Side-chain changes in a minibinder against a PaaI family thioesterase

The target is a PaaI family thioesterase from Nitratireductor sp. The site spans several helices, neighbouring loops and adjacent β-strands.

Target sequence: MKNSLEGAAFKIPDTPMRRWLQFDATEQPDVFRMTFDDRHIGNPFIRALHGGVVGSMVEMSAEMLVRSLAQPGQSVELVSSAIDYIRVTKDVDLFARPALVRQGRRLVFAEVWCWQDSEELPVARGNCTIRIF

The starting binder is a helical protein of 65 residues: VIFSFDEYFYLLLNFKKFFLGKIKDKKIKKKARILSSKIQYASDEKEVSKYFQELIELLDDYLSQ

Folding the sequences together gives this model.
Amino acid sequence: MKNSLEGAAFKIPDTPMRRWLQFDATEQPDVFRMTFDDRHIGNPFIRALHGGVVGSMVEMSAEMLVRSLAQPGQSVELVSSAIDYIRVTKDVDLFARPALVRQGRRLVFAEVWCWQDSEELPVARGNCTIRIF
Amino acid sequence: VIFSFDEYFYLLLNFKKFFLGKIKDKKIKKKARILSSKIQYASDEKEVSKYFQELIELLDDYLSQ
């Protein structure tokens, strides 16, 4: 993955969903953060994150990885994703690390691991298929 | 009631979680999935509103069949 934080800020598209999710780069080039807000709660009884928020974190993190692989002028589009929810989430920040699984000519397969307290205690894992065109 | 920008994404996420997978019509499900992606990746608020309206119209047509 190209380093979004090595010496310069990585440009993440300024989209309505990015702003709503509060999705940002971190100092680690392959780690992204969702800054927690009450809007992200899906189960208010236990204050767990909405599963769709976690899913969006997976998808957007994979998209950023694939954008770093794309050539200037190419577009990136999510084709499909599958998310496994491993551990109950809490009302705190969410982190994600995307990794390349396979890069074809026009399709990239990525996996994403998500955590809150510790990367060794993941809350979710996803696979994404993303098209470069 | 005035729907805020935040309400669109909350509604989208609930739709994706609880309803999208339950659509039995294979063509409608595919279209709904595509529209959900377009809302999620929209470049501005006008696109969000446009695609959300298209999704609503698709579902209205589906329920009328």

All structures and binding outcomes here are computed predictions, with none measured in the laboratory. Each design is compared with its parent sequence, the best obtained up to that point, and mutations are carried forward only where stated.

The first design carries Leu13→Thr. Binder Leu13, in the first helix, packs against target Trp20, Gly52 and Val53. The mutation yields a binder predicted to grip the target far less firmly than the parent. No reliable pose emerges, but a smaller, polar side chain probably suits this nonpolar patch poorly.

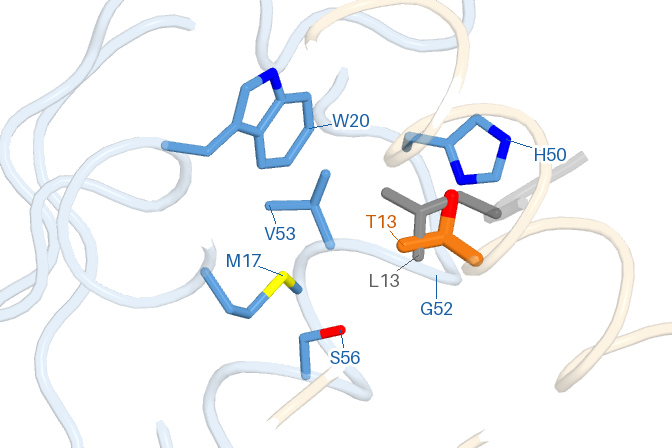
Leu13→Thr near target Trp20, His50, Gly52 and Val53, with the old side chain gray, the new one orange and target residues blue. These views use one predicted model apiece and draw its polar contacts as dashes; a bond that most other predictions lack is treated as absent in the text.

Asn14→Tyr replaces a hydrogen-bond partner of target His50. All told, the variant is predicted to bind more weakly. Its placement is uncertain, so a poor fit of the bulky ring is only a conjecture.

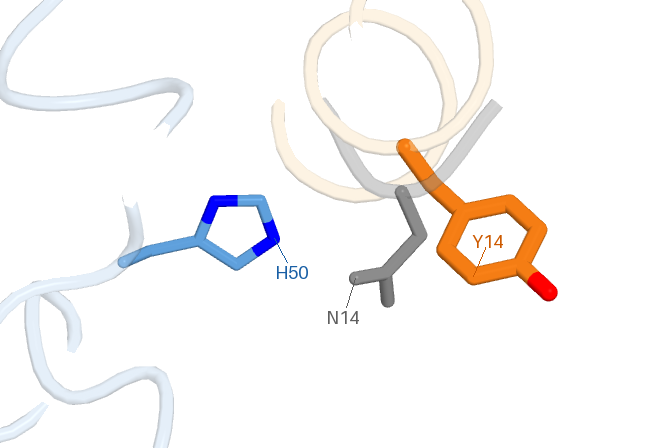
Asn14→Tyr beside target His50.

Asn14→Asp/Val48→Ala alters the same position along with a third-helix valine that rests on target Pro16. With this pair, the modelled hold on the target loosens. Asp14 still bonds to His50, while Ala48 makes no lasting contact. Either the new charge or the lost packing could be responsible.

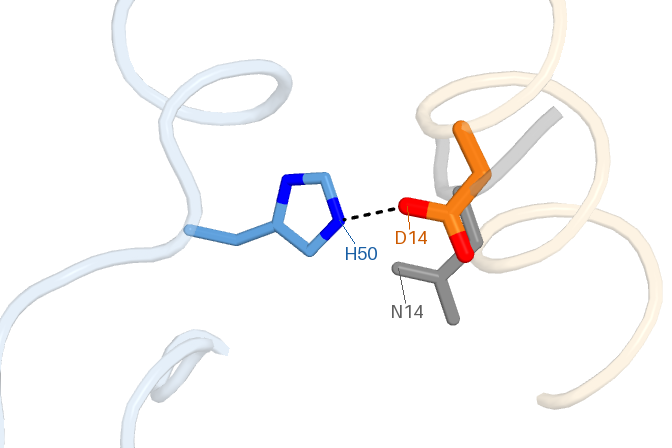
Asn14→Asp beside target His50.

Tyr41→Trp changes a second-helix residue lying against target Glu63 and Leu78. The resulting binder is predicted to grip far more firmly and becomes the parent sequence. Trp41 packs against target Pro13, Met60, Glu63 and Met64 and hydrogen-bonds to Glu63. The larger indole apparently fills a methionine-lined surface that tyrosine leaves unused, while offering its NH to the carboxylate. Binder Lys16 also gains a hydrogen bond to target Ser56.

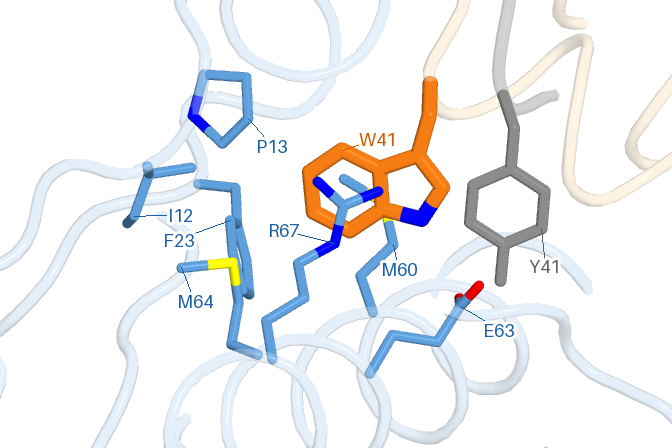
Tyr41→Trp among target Pro13, Met60, Glu63 and Met64.

Asp6→Phe removes a carboxylate that now hydrogen-bonds to target Trp20. Overall, the computed binding is much weaker. Phe6 lies against target Trp20 and Arg39, but this packing seems a poor exchange for a hydrogen bond and a negative charge near the arginine.

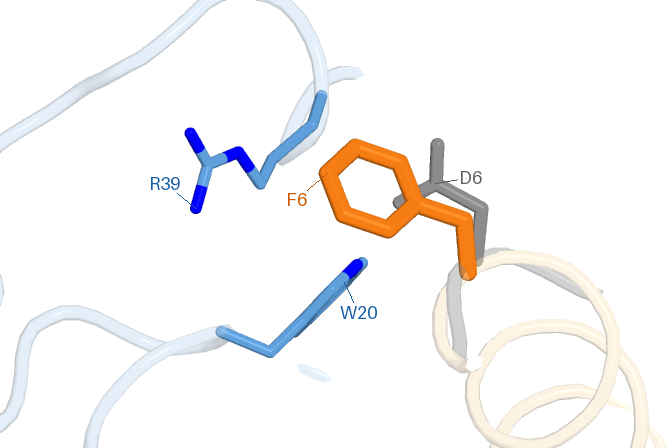
Asp6→Phe with target Trp20 and Arg39.

Gln40→Arg replaces a residue that touches target Met17 and hydrogen-bonds to Ser56 and Glu59. With arginine, the predicted hold slackens. Arg40 forms salt bridges with target Glu59 and Glu63, yet neither it nor binder Lys16 now bonds to Ser56. The longer side chain may disrupt a polar network that glutamine fits.

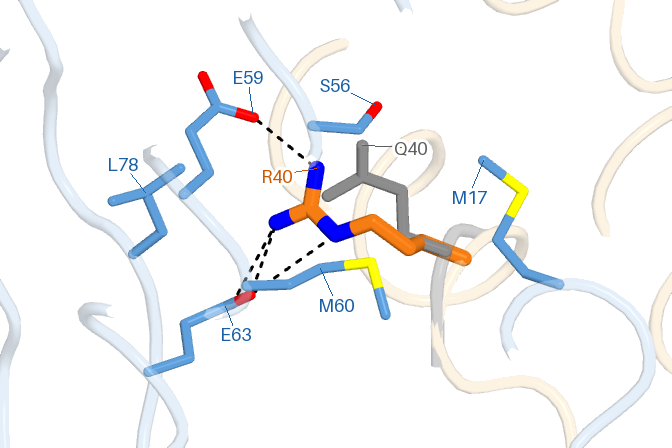
Gln40→Arg near target Met17, Ser56, Glu59 and Glu63.

Leu13→Val/Lys30→Arg changes the leucine against target Trp20, His50, Gly52 and Val53, and a lysine that only grazes target Val79. The pair gives a binder expected to grip more firmly, and it becomes the parent sequence. Val13 keeps the leucine's partners except Trp20. Arg30 packs on Val79 despite the like charge of nearby target Arg131, and binder Arg33 gains a hydrogen bond to the target backbone at Ser81. Closer seating on the strand may help, but neither mutation can be credited alone.

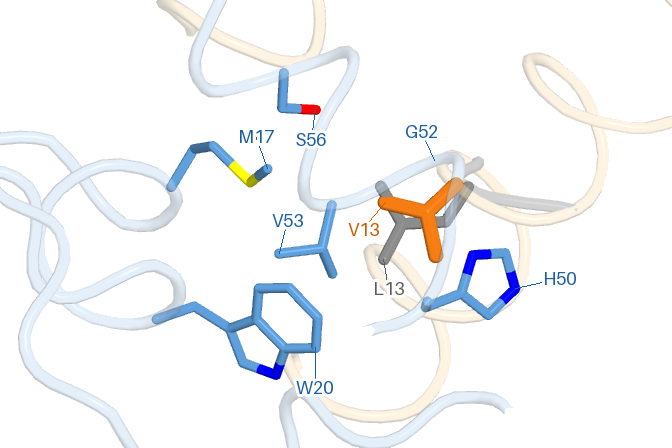
Leu13→Val near target Trp20, His50, Gly52 and Val53.

Lys16→Leu removes an amine that hydrogen-bonds to target Ser56 and forms a salt bridge with Glu59. The variant is predicted to bind much more weakly. Leu16 finds no stable partner, which suggests that the position depends on reaching these polar groups.

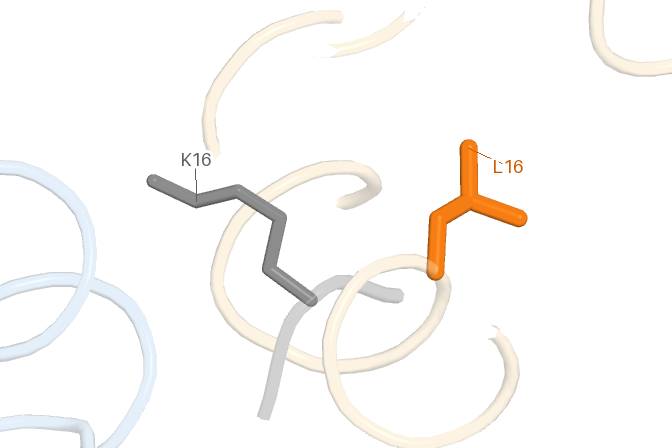
Lys16→Leu, with the old binder laid onto the new pose and no target residue close enough to be drawn.

Phe9→Tyr/Tyr10→Phe moves a hydroxyl between adjacent rings, the first packed on target Pro16, Met17 and Trp20, the second on Trp20. With this exchange, the modelled hold loosens greatly. Tyr9 keeps the same partners, Phe10 shifts to target His50, and binder Arg30 and Arg33 lose strand contacts. A hydroxyl in nonpolar surroundings could be costly, although the two effects are not separated.

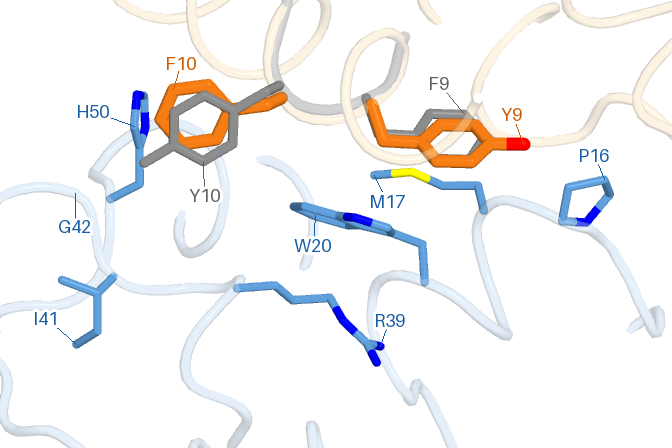
Phe9→Tyr/Tyr10→Phe near target Pro16, Met17, Trp20 and His50.

Ser37→Phe/Gln40→Phe replaces the serine that bonds to target Glu63 and touches Leu78, and the glutamine that bonds to Ser56 and Glu59. This yields a far less firm predicted grip. Phe37 packs on target Glu77 and Leu78, and Phe40 on Met17, Ser56 and Met60. Neither ring can replace the hydrogen bonds, probably leaving the target's polar groups covered but unsatisfied.

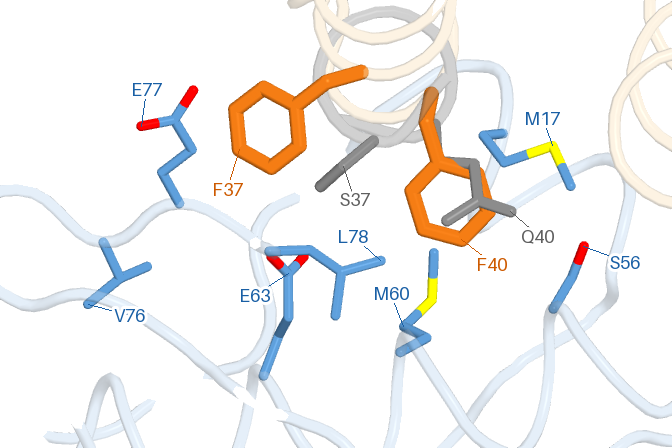
Ser37→Phe/Gln40→Phe near target Met17, Ser56, Met60, Glu63 and Leu78.

Asp6→Asn makes the partner of target Trp20 neutral while preserving its shape. All told, the variant is computed to bind much more weakly. Asn6 still hydrogen-bonds to Trp20, though binder Asn14 loses its bond to target His50. Taken with the phenylalanine result, this suggests that the negative charge itself matters.

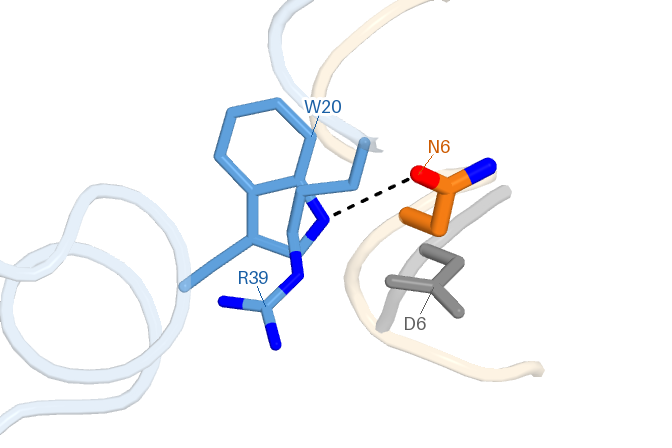
Asp6→Asn with target Trp20 and Arg39.

Lys16→Gln/Gln40→Thr alters both binder residues that engage target Ser56 and Glu59. With these mutations, the predicted hold weakens. Gln16 keeps the Ser56 bond without the salt bridge, and the short Thr40 touches only target Met60. Losing both links to Glu59 is a plausible cause.

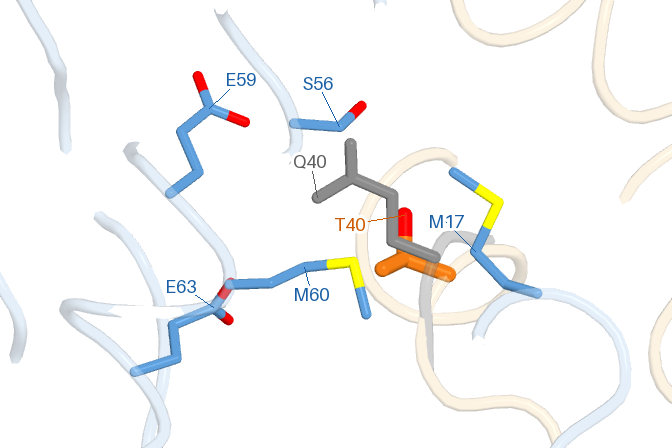
Gln40→Thr near target Ser56, Glu59 and Met60.

Lys17→Gln changes a residue lying along target His50, Gly51 and Tyr85. The binder is expected to grip about as firmly as the parent sequence, which is retained. Gln17 leaves Tyr85 but hydrogen-bonds to His50 and the backbone of Gly51 and Gly52. These bonds may merely offset the lost contact and the cost of displacing water.

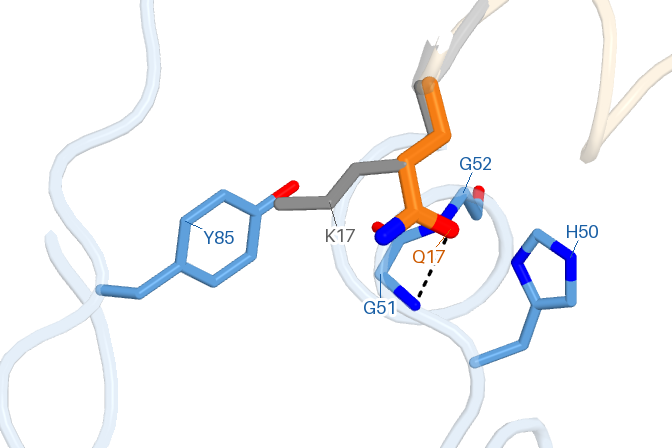
Lys17→Gln with target His50, Gly51, Gly52 and Tyr85.

Phe5→Ile replaces a ring resting on target Pro16. On balance, predicted binding is about the same. Ile5 also packs on Pro16, so a nonpolar side chain appears sufficient here, aromatic or not.

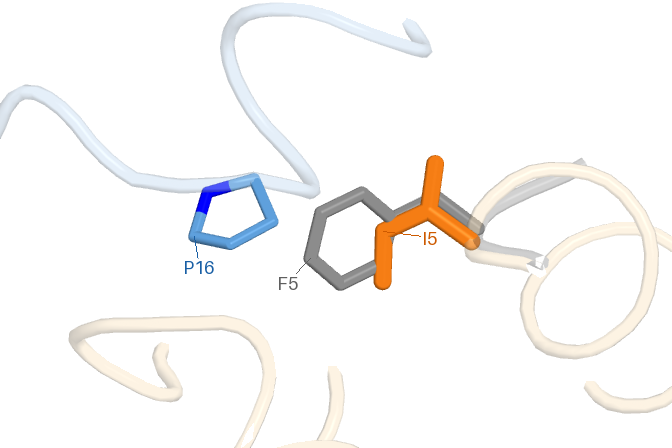
Phe5→Ile beside target Pro16.

Tyr10→Ser/Trp41→Tyr shrinks the ring on target Trp20 and the indole on target Pro13, Met60, Glu63 and Met64. With both changes, the computed hold loosens sharply. The complex has no dependable pose. The loss agrees with the earlier advantage of tryptophan over tyrosine at position 41, leaving the share of Ser10 unknown.

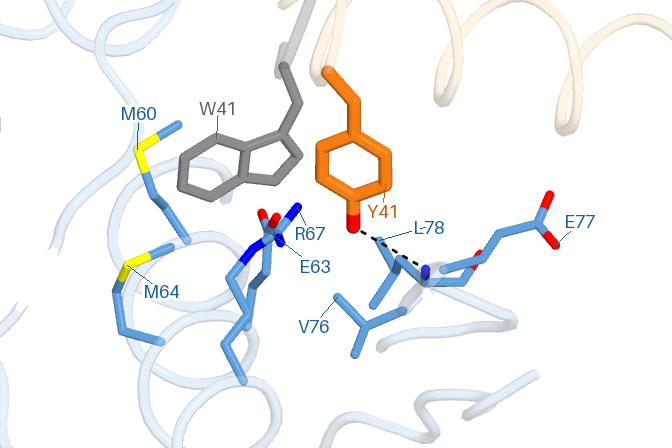
Trp41→Tyr near target Met60, Glu63, Met64 and Leu78.

Asp6→Glu/Ser43→Ile lengthens the acid bonded to target Trp20 and replaces a loop serine that just brushes target Pro16. The pair leaves the predicted grip about as firm as the parent's. Glu6 keeps the Trp20 bond and adds a salt bridge to target Arg39, while Ile43 stays marginal. This fits a preference for negative charge at position 6, with some freedom in length.

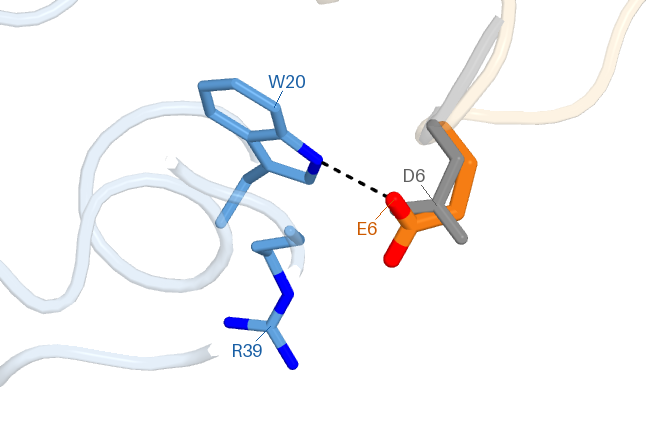
Asp6→Glu with target Trp20 and Arg39.

Phe9→Ile replaces the ring spanning target Pro16, Met17 and Trp20. The variant is predicted to bind far more weakly. Ile9 reaches Met17 and Trp20 but not Pro16. Since the tyrosine-containing design also fares badly, the patch seems to favor a broad, wholly nonpolar ring.

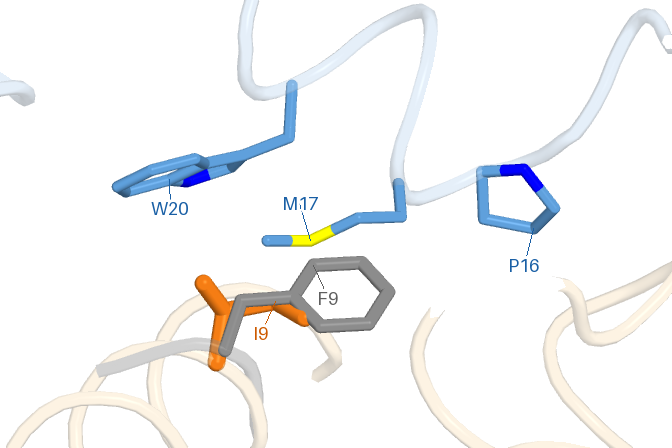
Phe9→Ile with target Pro16, Met17 and Trp20.

Val13→Ile enlarges the residue against target His50, Gly52 and Val53. With isoleucine, the modelled hold is essentially unchanged. Ile13 keeps His50 and Gly52 but loses Val53. Threonine, tried on an earlier parent, resembles valine in shape, so nonpolar character probably matters more here than exact size.

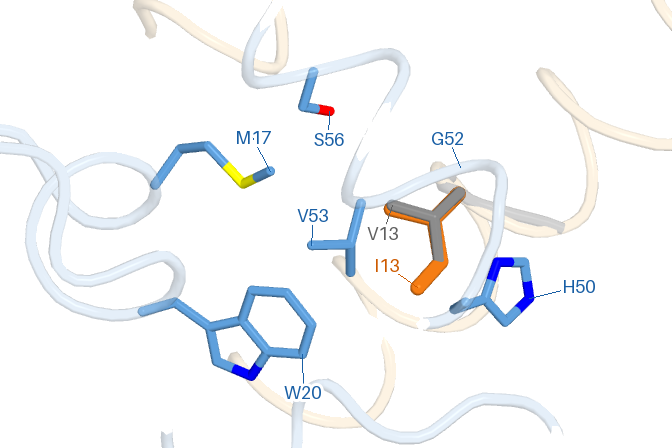
Val13→Ile near target His50, Gly52 and Val53.

Arg30→Lys/Asp44→Ser changes the arginine on target Val79 and a loop aspartate that skims target Pro16. The resulting binder is predicted to grip much less firmly. Lys30 makes no sustained contact, binder Arg33 loses its bond to the target Ser81 backbone, and Ser44 remains peripheral. This is consistent with Arg30 supporting the strand contacts, although loss of Asp44 may contribute.

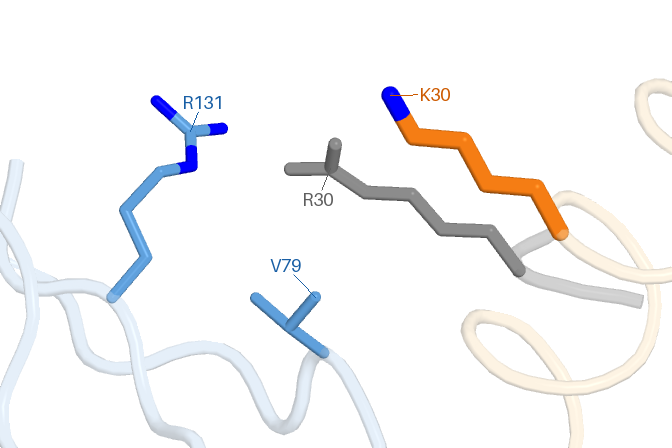
Arg30→Lys near target Val79 and Arg131.

The best design overall is Leu13→Val/Lys30→Arg/Tyr41→Trp. It is predicted to bind far more strongly than the starting binder, through a confidently modelled interface.

Final sequence: VIFSFDEYFYLLVNFKKFFLGKIKDKKIKRKARILSSKIQWASDEKEVSKYFQELIELLDDYLSQ

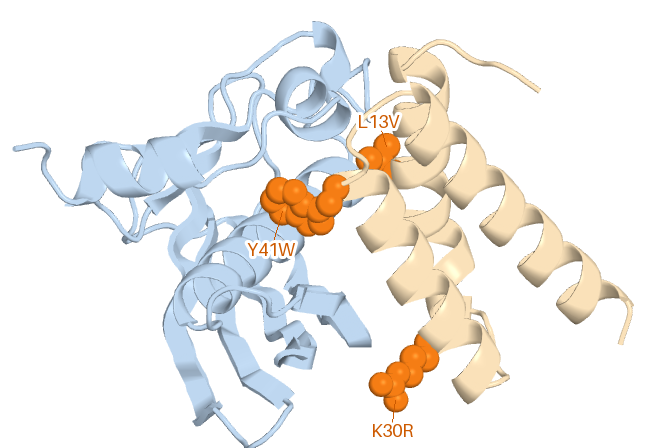
The final complex, with the target pale blue, the binder pale orange and side chains that differ from the start as orange spheres.

The predictions favor a binder with nonpolar anchors beside well-matched polar groups. The clearest anchors are tryptophan at binder position 41, against target Pro13, Met60, Glu63 and Met64, and phenylalanine at position 9, across target Pro16, Met17 and Trp20. Binder position 13 suits an aliphatic residue such as valine or isoleucine, and position 5 accepts phenylalanine or isoleucine.

Among the binder's polar residues, the predictions favor an acid at position 6 near target Trp20 and Arg39, Asn14 at target His50, and Lys16 and Gln40 at target Ser56 and Glu59. Position 17 takes lysine or glutamine. Tyr10, Arg30 and Ser37 appear worth keeping, though the evidence comes from paired mutations. The changes to avoid are shrinking the aromatic anchors, making position 13 polar, neutralizing position 6 and replacing the polar partners with hydrophobic ones. Extra salt bridges or hydrogen bonds do not by themselves improve predicted binding.